# Mutating a nanobody against a bacterial metallophosphoesterase

The target is a bacterial metallophosphoesterase, or possibly one domain of it: MNILFIGDIVGKIGRESVKKILPELRKELKLDFVIANAENTAHGSGITATVLDELKEARIDFFTSGDHAFKNKKHLNVFTDYPLVRPANYPPGVPGEGFKIVTVNGKNIAIINLIGRVFMRLDYDCPFRKIDEILANIDLLEKKIFAIIVDIHAEATSEKVCLSYYLDGRVSAVLGTHTHVMTADARILEKGTAYISDVGMVGAANSSLGIDKENIIKTFLEQIKYKHEIPEIGETIFNAVLLVIDDKTGRIKKIKPVVRSFKIN

The binder starts as this nanobody, numbered sequentially along its chain: QVQLAESGGGLVQPGGSLRLSCSASGGTDRLRAMGWYRQAPGKQRELVASITLFYPIKTNYADSVKGRFTISRDNVEKRVYLEMNNLKPEDTAVYYCNARRLPEDYWGQGTQVTVSS

Predicted starting complex, target first:
């Protein structure tokens, strides 16, 4: 079974890049299922029904999110109406669910979203204790679970790395998001869990993490905040990871970085 | 390979009690949960009770056995127990031990429980 996990999709240019690249990737890599982090899809921050419809039409099958999940308060119904999860370790009572189970080729896959706390602005619950609760609930289901995939949306690399060791042998993959820069550390851990510290982004290549670089450089030089603008055209980078799963055992045989470039005119 | 050995089945009168035991051996160091399923003649296999082997310790019971059956564990010995109280004729079935190690499920050979007046 071949699953593609696409990193943070940044703005319209990121969505256009997905629409151009993903059809070819589906054929090239014989993809069975495609997951993407959607939290930056609407103007670089947040999620709307319109952008989710667009990305579903481009054949993304499932969505994760992060710290901007609830930015668009007029669109909170997306968490009930779409194949979308938000970080499970938000305080109780927030919209949506922290994990969902999907069926791919007759096999059940749990997709779990977590958010880190180190250098994050809000008071989230502990992601380590929250995933313990989720895994206990999954383990008691009558459903047979084939694989468990975790999106850890976090700033601090040490928090992501330590979570991956904590979950090694307990889940199929721990995939980091949030920093928008793909890391060179894709690997299978000692007990069989696939890990990457950050999948990276889909967005403007010649930018500051998807944002116009000139205004961000001015901010660093002057310590005066300038408007954040997302480039509408130009070269894009498409960052994802391919998970190759053994159909008999559910073990990850390979985690492979997938990097593409495409120019939006 | 995980191997499961069940014991404790038998014949009992309605309102009686039985205690089932299951021990796991062979590759037990990543078992996530253990439990009991049952299959009555002409029916599909159904969950009876399950318990996690990792923290936090959680249990799940079929509605038909809540308040009558109790699952417990010895995580050191990799054993699971099912205390069955106030047994009813409808509890008559073959009871199977189950152990879960992602993505694999392991099954015992089953032990017969018969509740008959």
């Amino acid at each position: 079974m071949n699953i593609l996990f696409i990193g943070d999709i940044v703005g319209k240019i990121g969505r256009e890049s997905v629409k151009k690249i993903l059809p070819e990737l589906r054929k090239e890599l014989k993809l069975d299922f495609v997951i993407a982090n959607a939290e930056n899809t609407a103007h670089g921050s947040g999620i709307t029904a319109t952008v989710l419809d667009e990305l579903k039409e481009a054949r993304i099958d499932f969505f994760t999110s992060g710290d901007h999940a609830f930015k668009n308060k007029k669109h909170l119904n997306v968490f009930t109406d779409y194949p979308l999860v938000r970080p499970a370790n938000y305080p109780p009572g927030v919209p949506g669910e922290g994990f969902k189970i999907v069926t791919v080729n007759g096999k059940n896959i749990a997709i779990i979203n977590l958010i880190g706390r180190v250098f994050m602005r809000l008071d989230y619950d502990c992601p380590f204790r929250k995933i313990d609760e989720i895994l206990a609930n999954i383990d008691l289901l009558e459903k047979k679970i084939f694989a468990i995939i975790v999106d850890i949306h976090a700033e601090a690399t040490s928090e992501k790395v330590c979570l991956s060791y904590y979950l090694d042998g307990r889940v199929s993959a721990v995939l980091g998001t949030h920093t928008h820069v793909m890391t060179a550390d894709a690997r299978i851990l000692e007990k069989g869990t696939a890990y990457i510290s950050d999948v990276g982004m889909v967005g403007a290549a010649n930018s500051s993490l998807g944002i116009d670089k000139e205004n961000i450089i001015k901010t660093f030089l002057e310590q005066i905040k300038y408007k954040h603008e997302i480039p509408e055209i130009g070269e894009t980078i498409f960052n994802a990871v391919l998970l190759v799963i053994d159909d008999k055992t559910g073990r990850i045989k390979k985690i492979k970085p997938v990097v593409r470039s495409f120019k939006i005119n | 390979q995980v191997q499961l050995a069940e014991s404790g089945g038998g014949l009992v009168q309605p309102g009686g009690s039985l205690r089932l035991s299951c021990s796991a051996s062979g590759g037990t160091d990543r078992l996530r949960a253990m439990g009991w399923y049952r299959q009555a003649p002409g029916k599909q296999r159904e969950l009876v009770a399950s318990i996690t082997l990792f923290y936090p310790i959680k249990t799940n019971y079929a509605d038909s056995v809540k308040g009558r059956f109790t699952i417990s564990r010895d995580n050191v010995e990799k054993r699971v127990y099912l205390e069955m109280n106030n047994l009813k004729p409808e509890d008559t079935a073959v009871y199977y031990c189950n152990a879960r190690r992602l993505p694999e499920d392991y099954w015992g050979q089953g032990t017969q429980v018969t509740v008959s007046s």

Nothing here has been tested in an assay, so every structure and every effect on binding is a model's prediction.

1. Is K58V predicted to make the nanobody bind the target better? No, predicted binding is far worse. In the starting design, K58 in CDR2 lies against A136 on a target helix, forming a salt bridge with E133 and a hydrogen bond with N137. Valine is short and nonpolar and can make neither bond, which may be why the mutant cannot be placed reliably on the target. The starting design remains the parent sequence, the best so far and the basis for the next mutation.

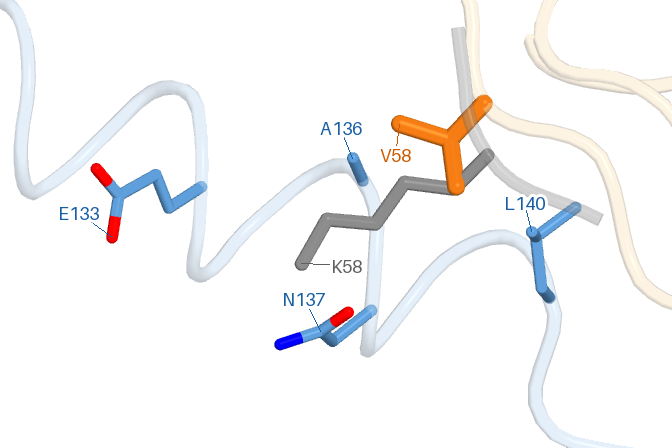
K58V beside target residues E133, A136, N137 and L140, with the old side chain in gray, the new one in orange and the target's residues in blue. In every panel, a dashed line is a polar contact in that particular model; the description keeps to bonds found in a majority of the models.

2. With R30Q and R32L together, is predicted binding stronger or weaker? Much weaker. Both positions are in CDR1. In the parent sequence, R30 rests on the target's K191, while R32 forms a salt bridge with D139 and a hydrogen bond to the backbone of R170. The double mutant has no dependable binding position. Losing the salt bridge is a plausible cause, though this design cannot separate the two mutations.

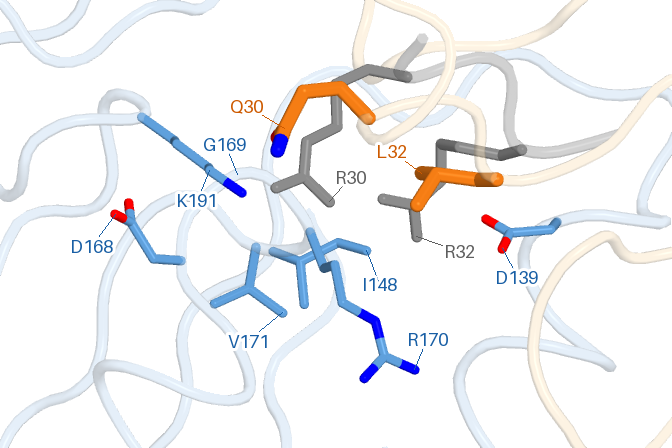
R30Q and R32L, with target residues including D139, R170 and K191.

3. Should A33H be a priority when choosing binders to make? No, predicted binding falls sharply. The small methyl group of A33, in CDR1, sits against the target's D139, the same residue that R32 pairs with. Histidine's ring may be too bulky for that spot, although the modelled complex is too uncertain to show a clash.

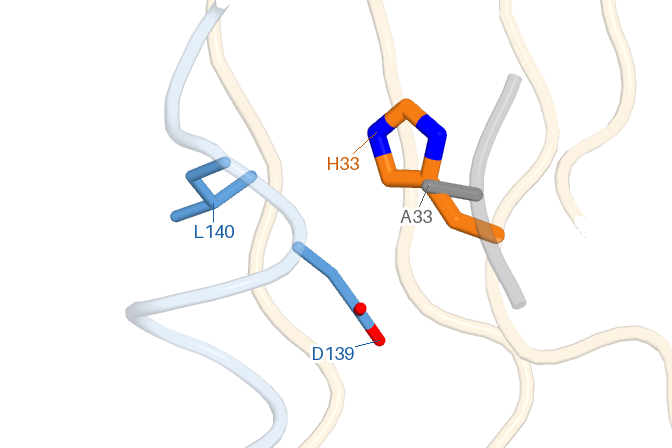
A33H next to target residues D139 and L140.

4. Do P56K and P103L strengthen predicted binding? No, it gets far weaker. P56 in CDR2 nestles against the target's D132, E133 and A136, and P103 in CDR3 touches F146, T249 and G250. Lysine might seem a good match for the acidic residues, but both mutations exchange a compact, rigid ring for a longer, more flexible side chain. The design finds no convincing fit, and either mutation could be responsible.

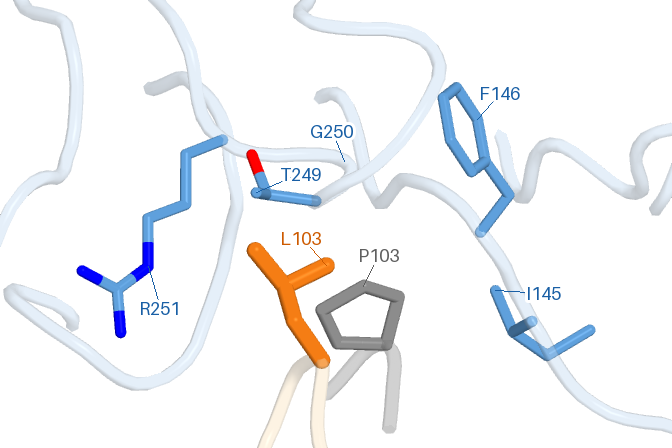
P103L among target residues I145, F146, T249, G250 and R251.

5. What do R100K and P103A do to predicted affinity? They raise it. In CDR3, R100 hydrogen-bonds to the target backbone at D139, L141 and K143, and K100 keeps only the bond to L141 in this model. A103 gives up proline's contacts with T249 and G250, stays against F146 and gains a backbone-to-backbone hydrogen bond with I145. Elsewhere, the binder's F54 meets the target's R170, and its R101 comes near the like-charged R251. Alanine has the backbone NH that proline lacks, which could explain the new bond, but neither mutation can take the credit alone. This design becomes the parent sequence.

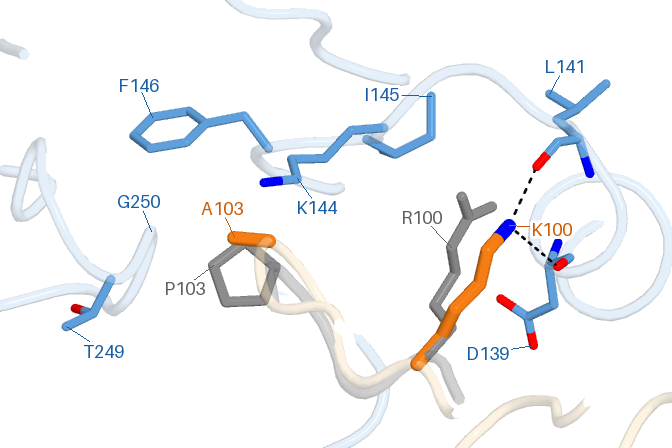
R100K and P103A, with target residues including D139, L141, I145 and F146.

6. Can L102H be regarded as helpful for engaging the target? No, it is predicted to be very detrimental. L102 in CDR3 makes hydrophobic contact with the target's I145 and I148. Histidine leaves these and only grazes F146, R170, S172, T249 and G250. The binder also loses A103's backbone bond to I145 and F54's contact with R170. A flat, polar ring seems a poor substitute for leucine between these aliphatic side chains.

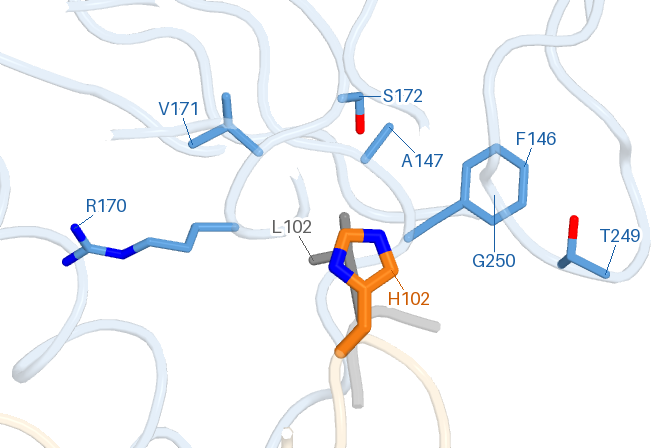
L102H, with target residues including F146, R170, S172, T249 and G250.

7. Are T52F and Y55N expected to improve binding? No, predicted binding is much worse. In CDR2, T52 fits against A136 and L140 of the target helix, and Y55 leans on D132. Phenylalanine adds considerable bulk at the first site, while asparagine removes an aromatic surface at the second. Either could disturb the loop's fit, and the model offers no trustworthy arrangement to tell them apart.

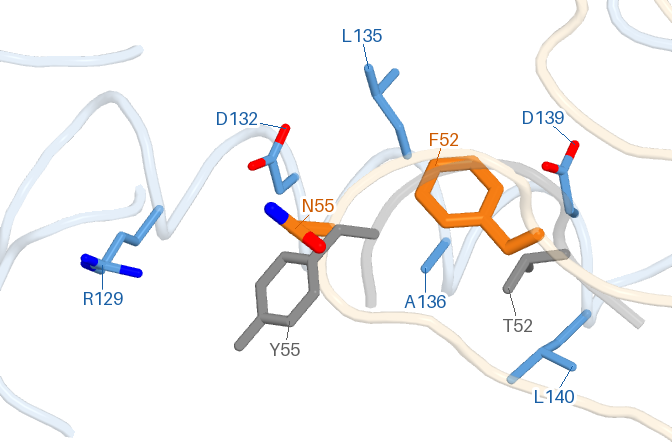
T52F and Y55N, with target residues including D132, A136 and L140.

8. Does the design with R32Y and L102Y bind more strongly or more weakly in the prediction? Far more weakly. Tyrosine at 32 has no positive charge to pair with the target's D139, and tyrosine at 102 puts a large ring where leucine meets I145 and I148. With the complex left unresolved, the effect of each mutation is unknown.

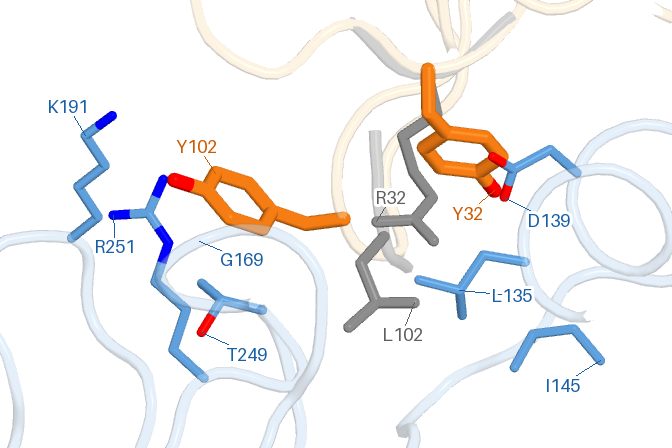
R32Y and L102Y laid onto the parent sequence's pose, with target residues including D139, I145 and K191.

9. Is T52W worth prioritizing? No, predicted binding drops steeply. This time the binder's position 52 changes alone, and the model again fails to settle on a binding position. The target's A136 and L140 are nonpolar, but threonine already reaches them, so there is probably little room for tryptophan. Crowding would also fit the earlier design containing T52F.

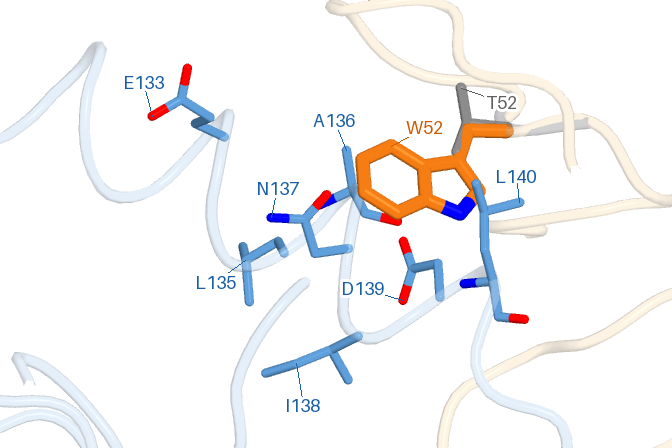
T52W laid onto the parent sequence's pose, beside target residues including A136, D139 and L140.

10. Do R32D and A103I strengthen the modelled interaction? No, they weaken it greatly. Aspartate at 32 replaces the salt bridge partner of the target's D139 with a like charge. Isoleucine at 103 adds a branched side chain where alanine lies against F146 and bonds to the backbone of I145. Repulsion and crowding are both possible, but the placement is too doubtful to confirm either.

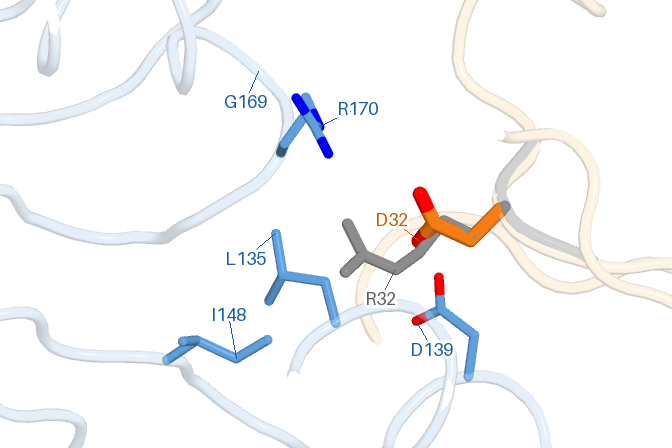
R32D laid onto the parent sequence's pose, near target residues including D139, G169 and R170.

11. What does E104K do to predicted affinity? It increases it. E104, in CDR3, only brushes the target's T249 and R251, and K104 just as lightly touches K144. The contacts do not explain the gain, and a simple charge argument would favor glutamate among these basic neighbors. The mutation joins R100K and P103A in the parent sequence.

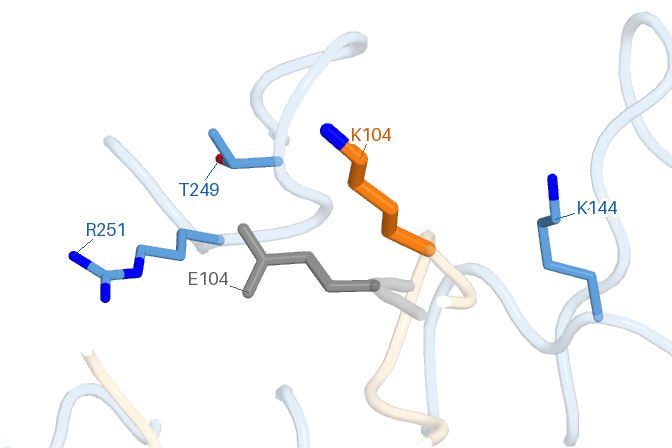
E104K with target residues K144, T249 and R251.

12. Is R32N beneficial for target engagement? No, it is predicted to do a great deal of harm. Here the binder's R32 is replaced on its own, and that is enough to leave the complex without a reliable structure. Asparagine can donate hydrogen bonds, but it is neutral and short. It probably cannot span the target's D139 and the R170 backbone as arginine does.

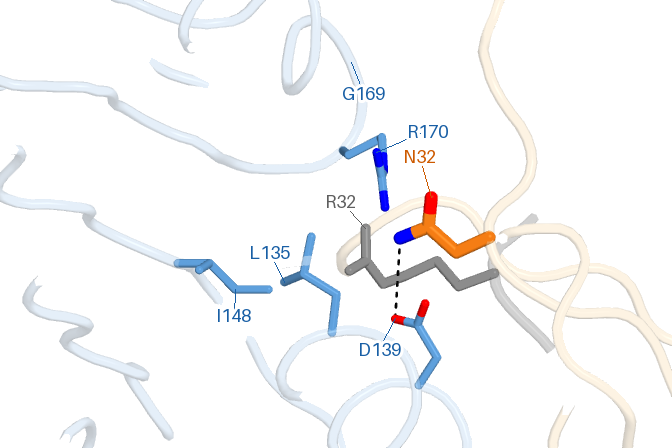
R32N near target residues L135, D139, I148, G169 and R170.

13. Does R32W make for a better binder in the model? No, predicted binding is far poorer. Tryptophan offers size and a hydrogen bond donor, yet it too yields no credible binding position. Leucine, tyrosine, aspartate, asparagine and tryptophan all lack arginine's positive charge, which suggests that the salt bridge to the target's D139 matters more than simply filling the space.

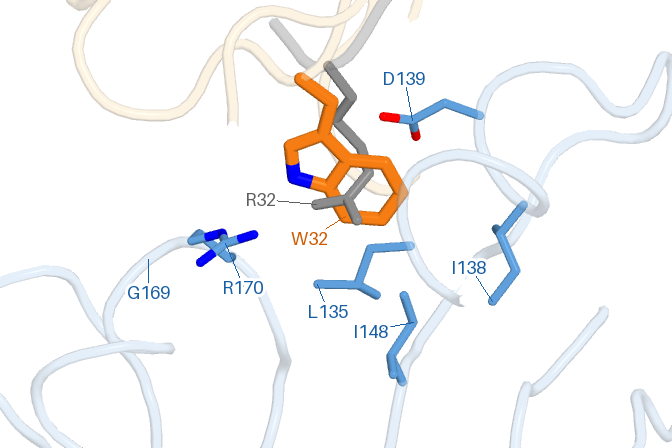
R32W among target residues including L135, D139, I148 and R170.

14. Do Y55W and A103P make predicted binding stronger or weaker? Considerably weaker. Where Y55 rests against the target's D132, tryptophan only skims D132 and R129. Proline at 103 regains its old contacts with T249 and G250 and still touches F146, but the backbone bond to I145 disappears, as does the contact between the binder's F54 and the target's R170. This fits the idea that a free backbone NH helps at 103, although Y55W may share the blame.

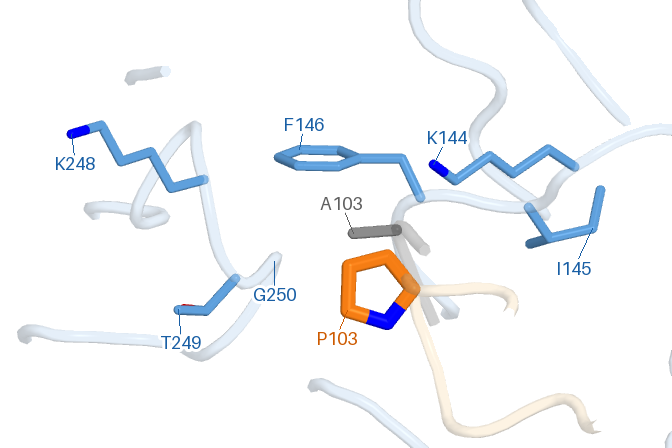
A103P with target residues including I145, F146, T249 and G250.

15. Should S50M move up the list of binders to make? There is no particular reason, as predicted binding is about the same. S50 in CDR2 hardly reaches the target's L140, whereas the longer, hydrophobic methionine settles against it. The added contact brings no clear benefit, so the parent sequence keeps serine.

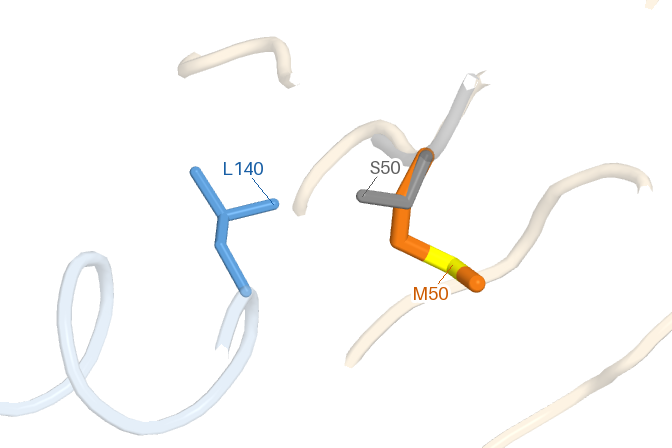
S50M beside the target's L140.

16. Does L102F strengthen predicted binding? No, it becomes much weaker. Phenylalanine leaves leucine's partners on the target, I145 and I148, and lies against R170 and V171 instead. The binder's P56 also picks up a contact with E133. Since phenylalanine is hydrophobic and still fares badly, shape probably matters here: its ring, like histidine's, does not take up leucine's place.

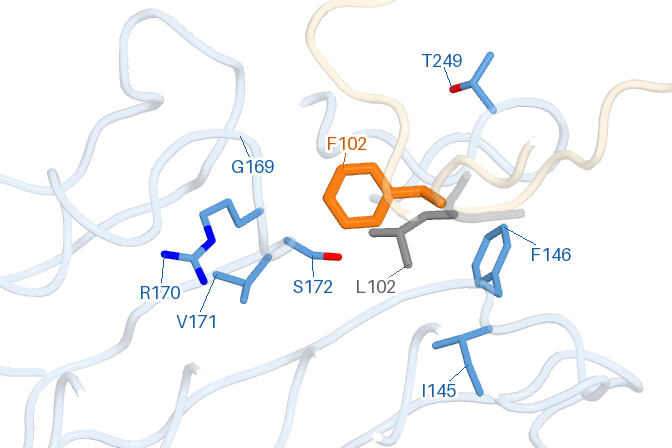
L102F, with target residues including I145, F146, R170 and V171.

The best design overall carries R100K, P103A and E104K. It is predicted to bind far better than the starting design, although its modelled interface is only moderately confident.

Its sequence is: QVQLAESGGGLVQPGGSLRLSCSASGGTDRLRAMGWYRQAPGKQRELVASITLFYPIKTNYADSVKGRFTISRDNVEKRVYLEMNNLKPEDTAVYYCNAKRLAKDYWGQGTQVTVSS

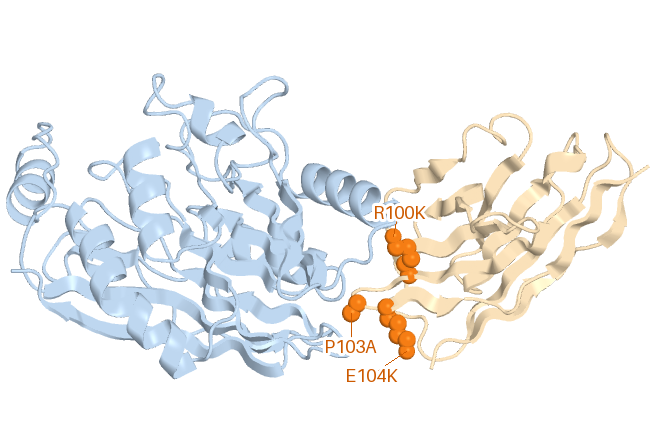
The whole final complex, with the target in pale blue, the binder in pale orange and the side chains that differ from the start as orange spheres.

Against this target, the predictions favor a binder that fits closely along the helix from D132 to L140 and the loop that follows it. The best-supported requirement is arginine at binder position 32, pairing with the target's D139 and bonding to the R170 backbone. Lysine at 58 offers a long polar side chain that reaches the target's N137 in the best design. The binder's A33 and T52 appear to need small side chains. Its F54, Y55 and P56 also contribute contacts, though none is tested alone.

In CDR3, the predictions favor leucine at 102 against the target's I145 and I148. They favor lysine at 100, bonding to the backbone of D139 and L141 in the best design, together with alanine at 103, whose backbone bonds to I145. Lysine is also preferred over glutamate at 104, for reasons the contacts leave open. The changes to avoid are removing the positive charge at 32, shortening 58 to a nonpolar residue, and putting rings at 33, 52 or 102. Extra hydrophobic contact with the target's L140 from position 50 is tolerated, but it brings no predicted gain.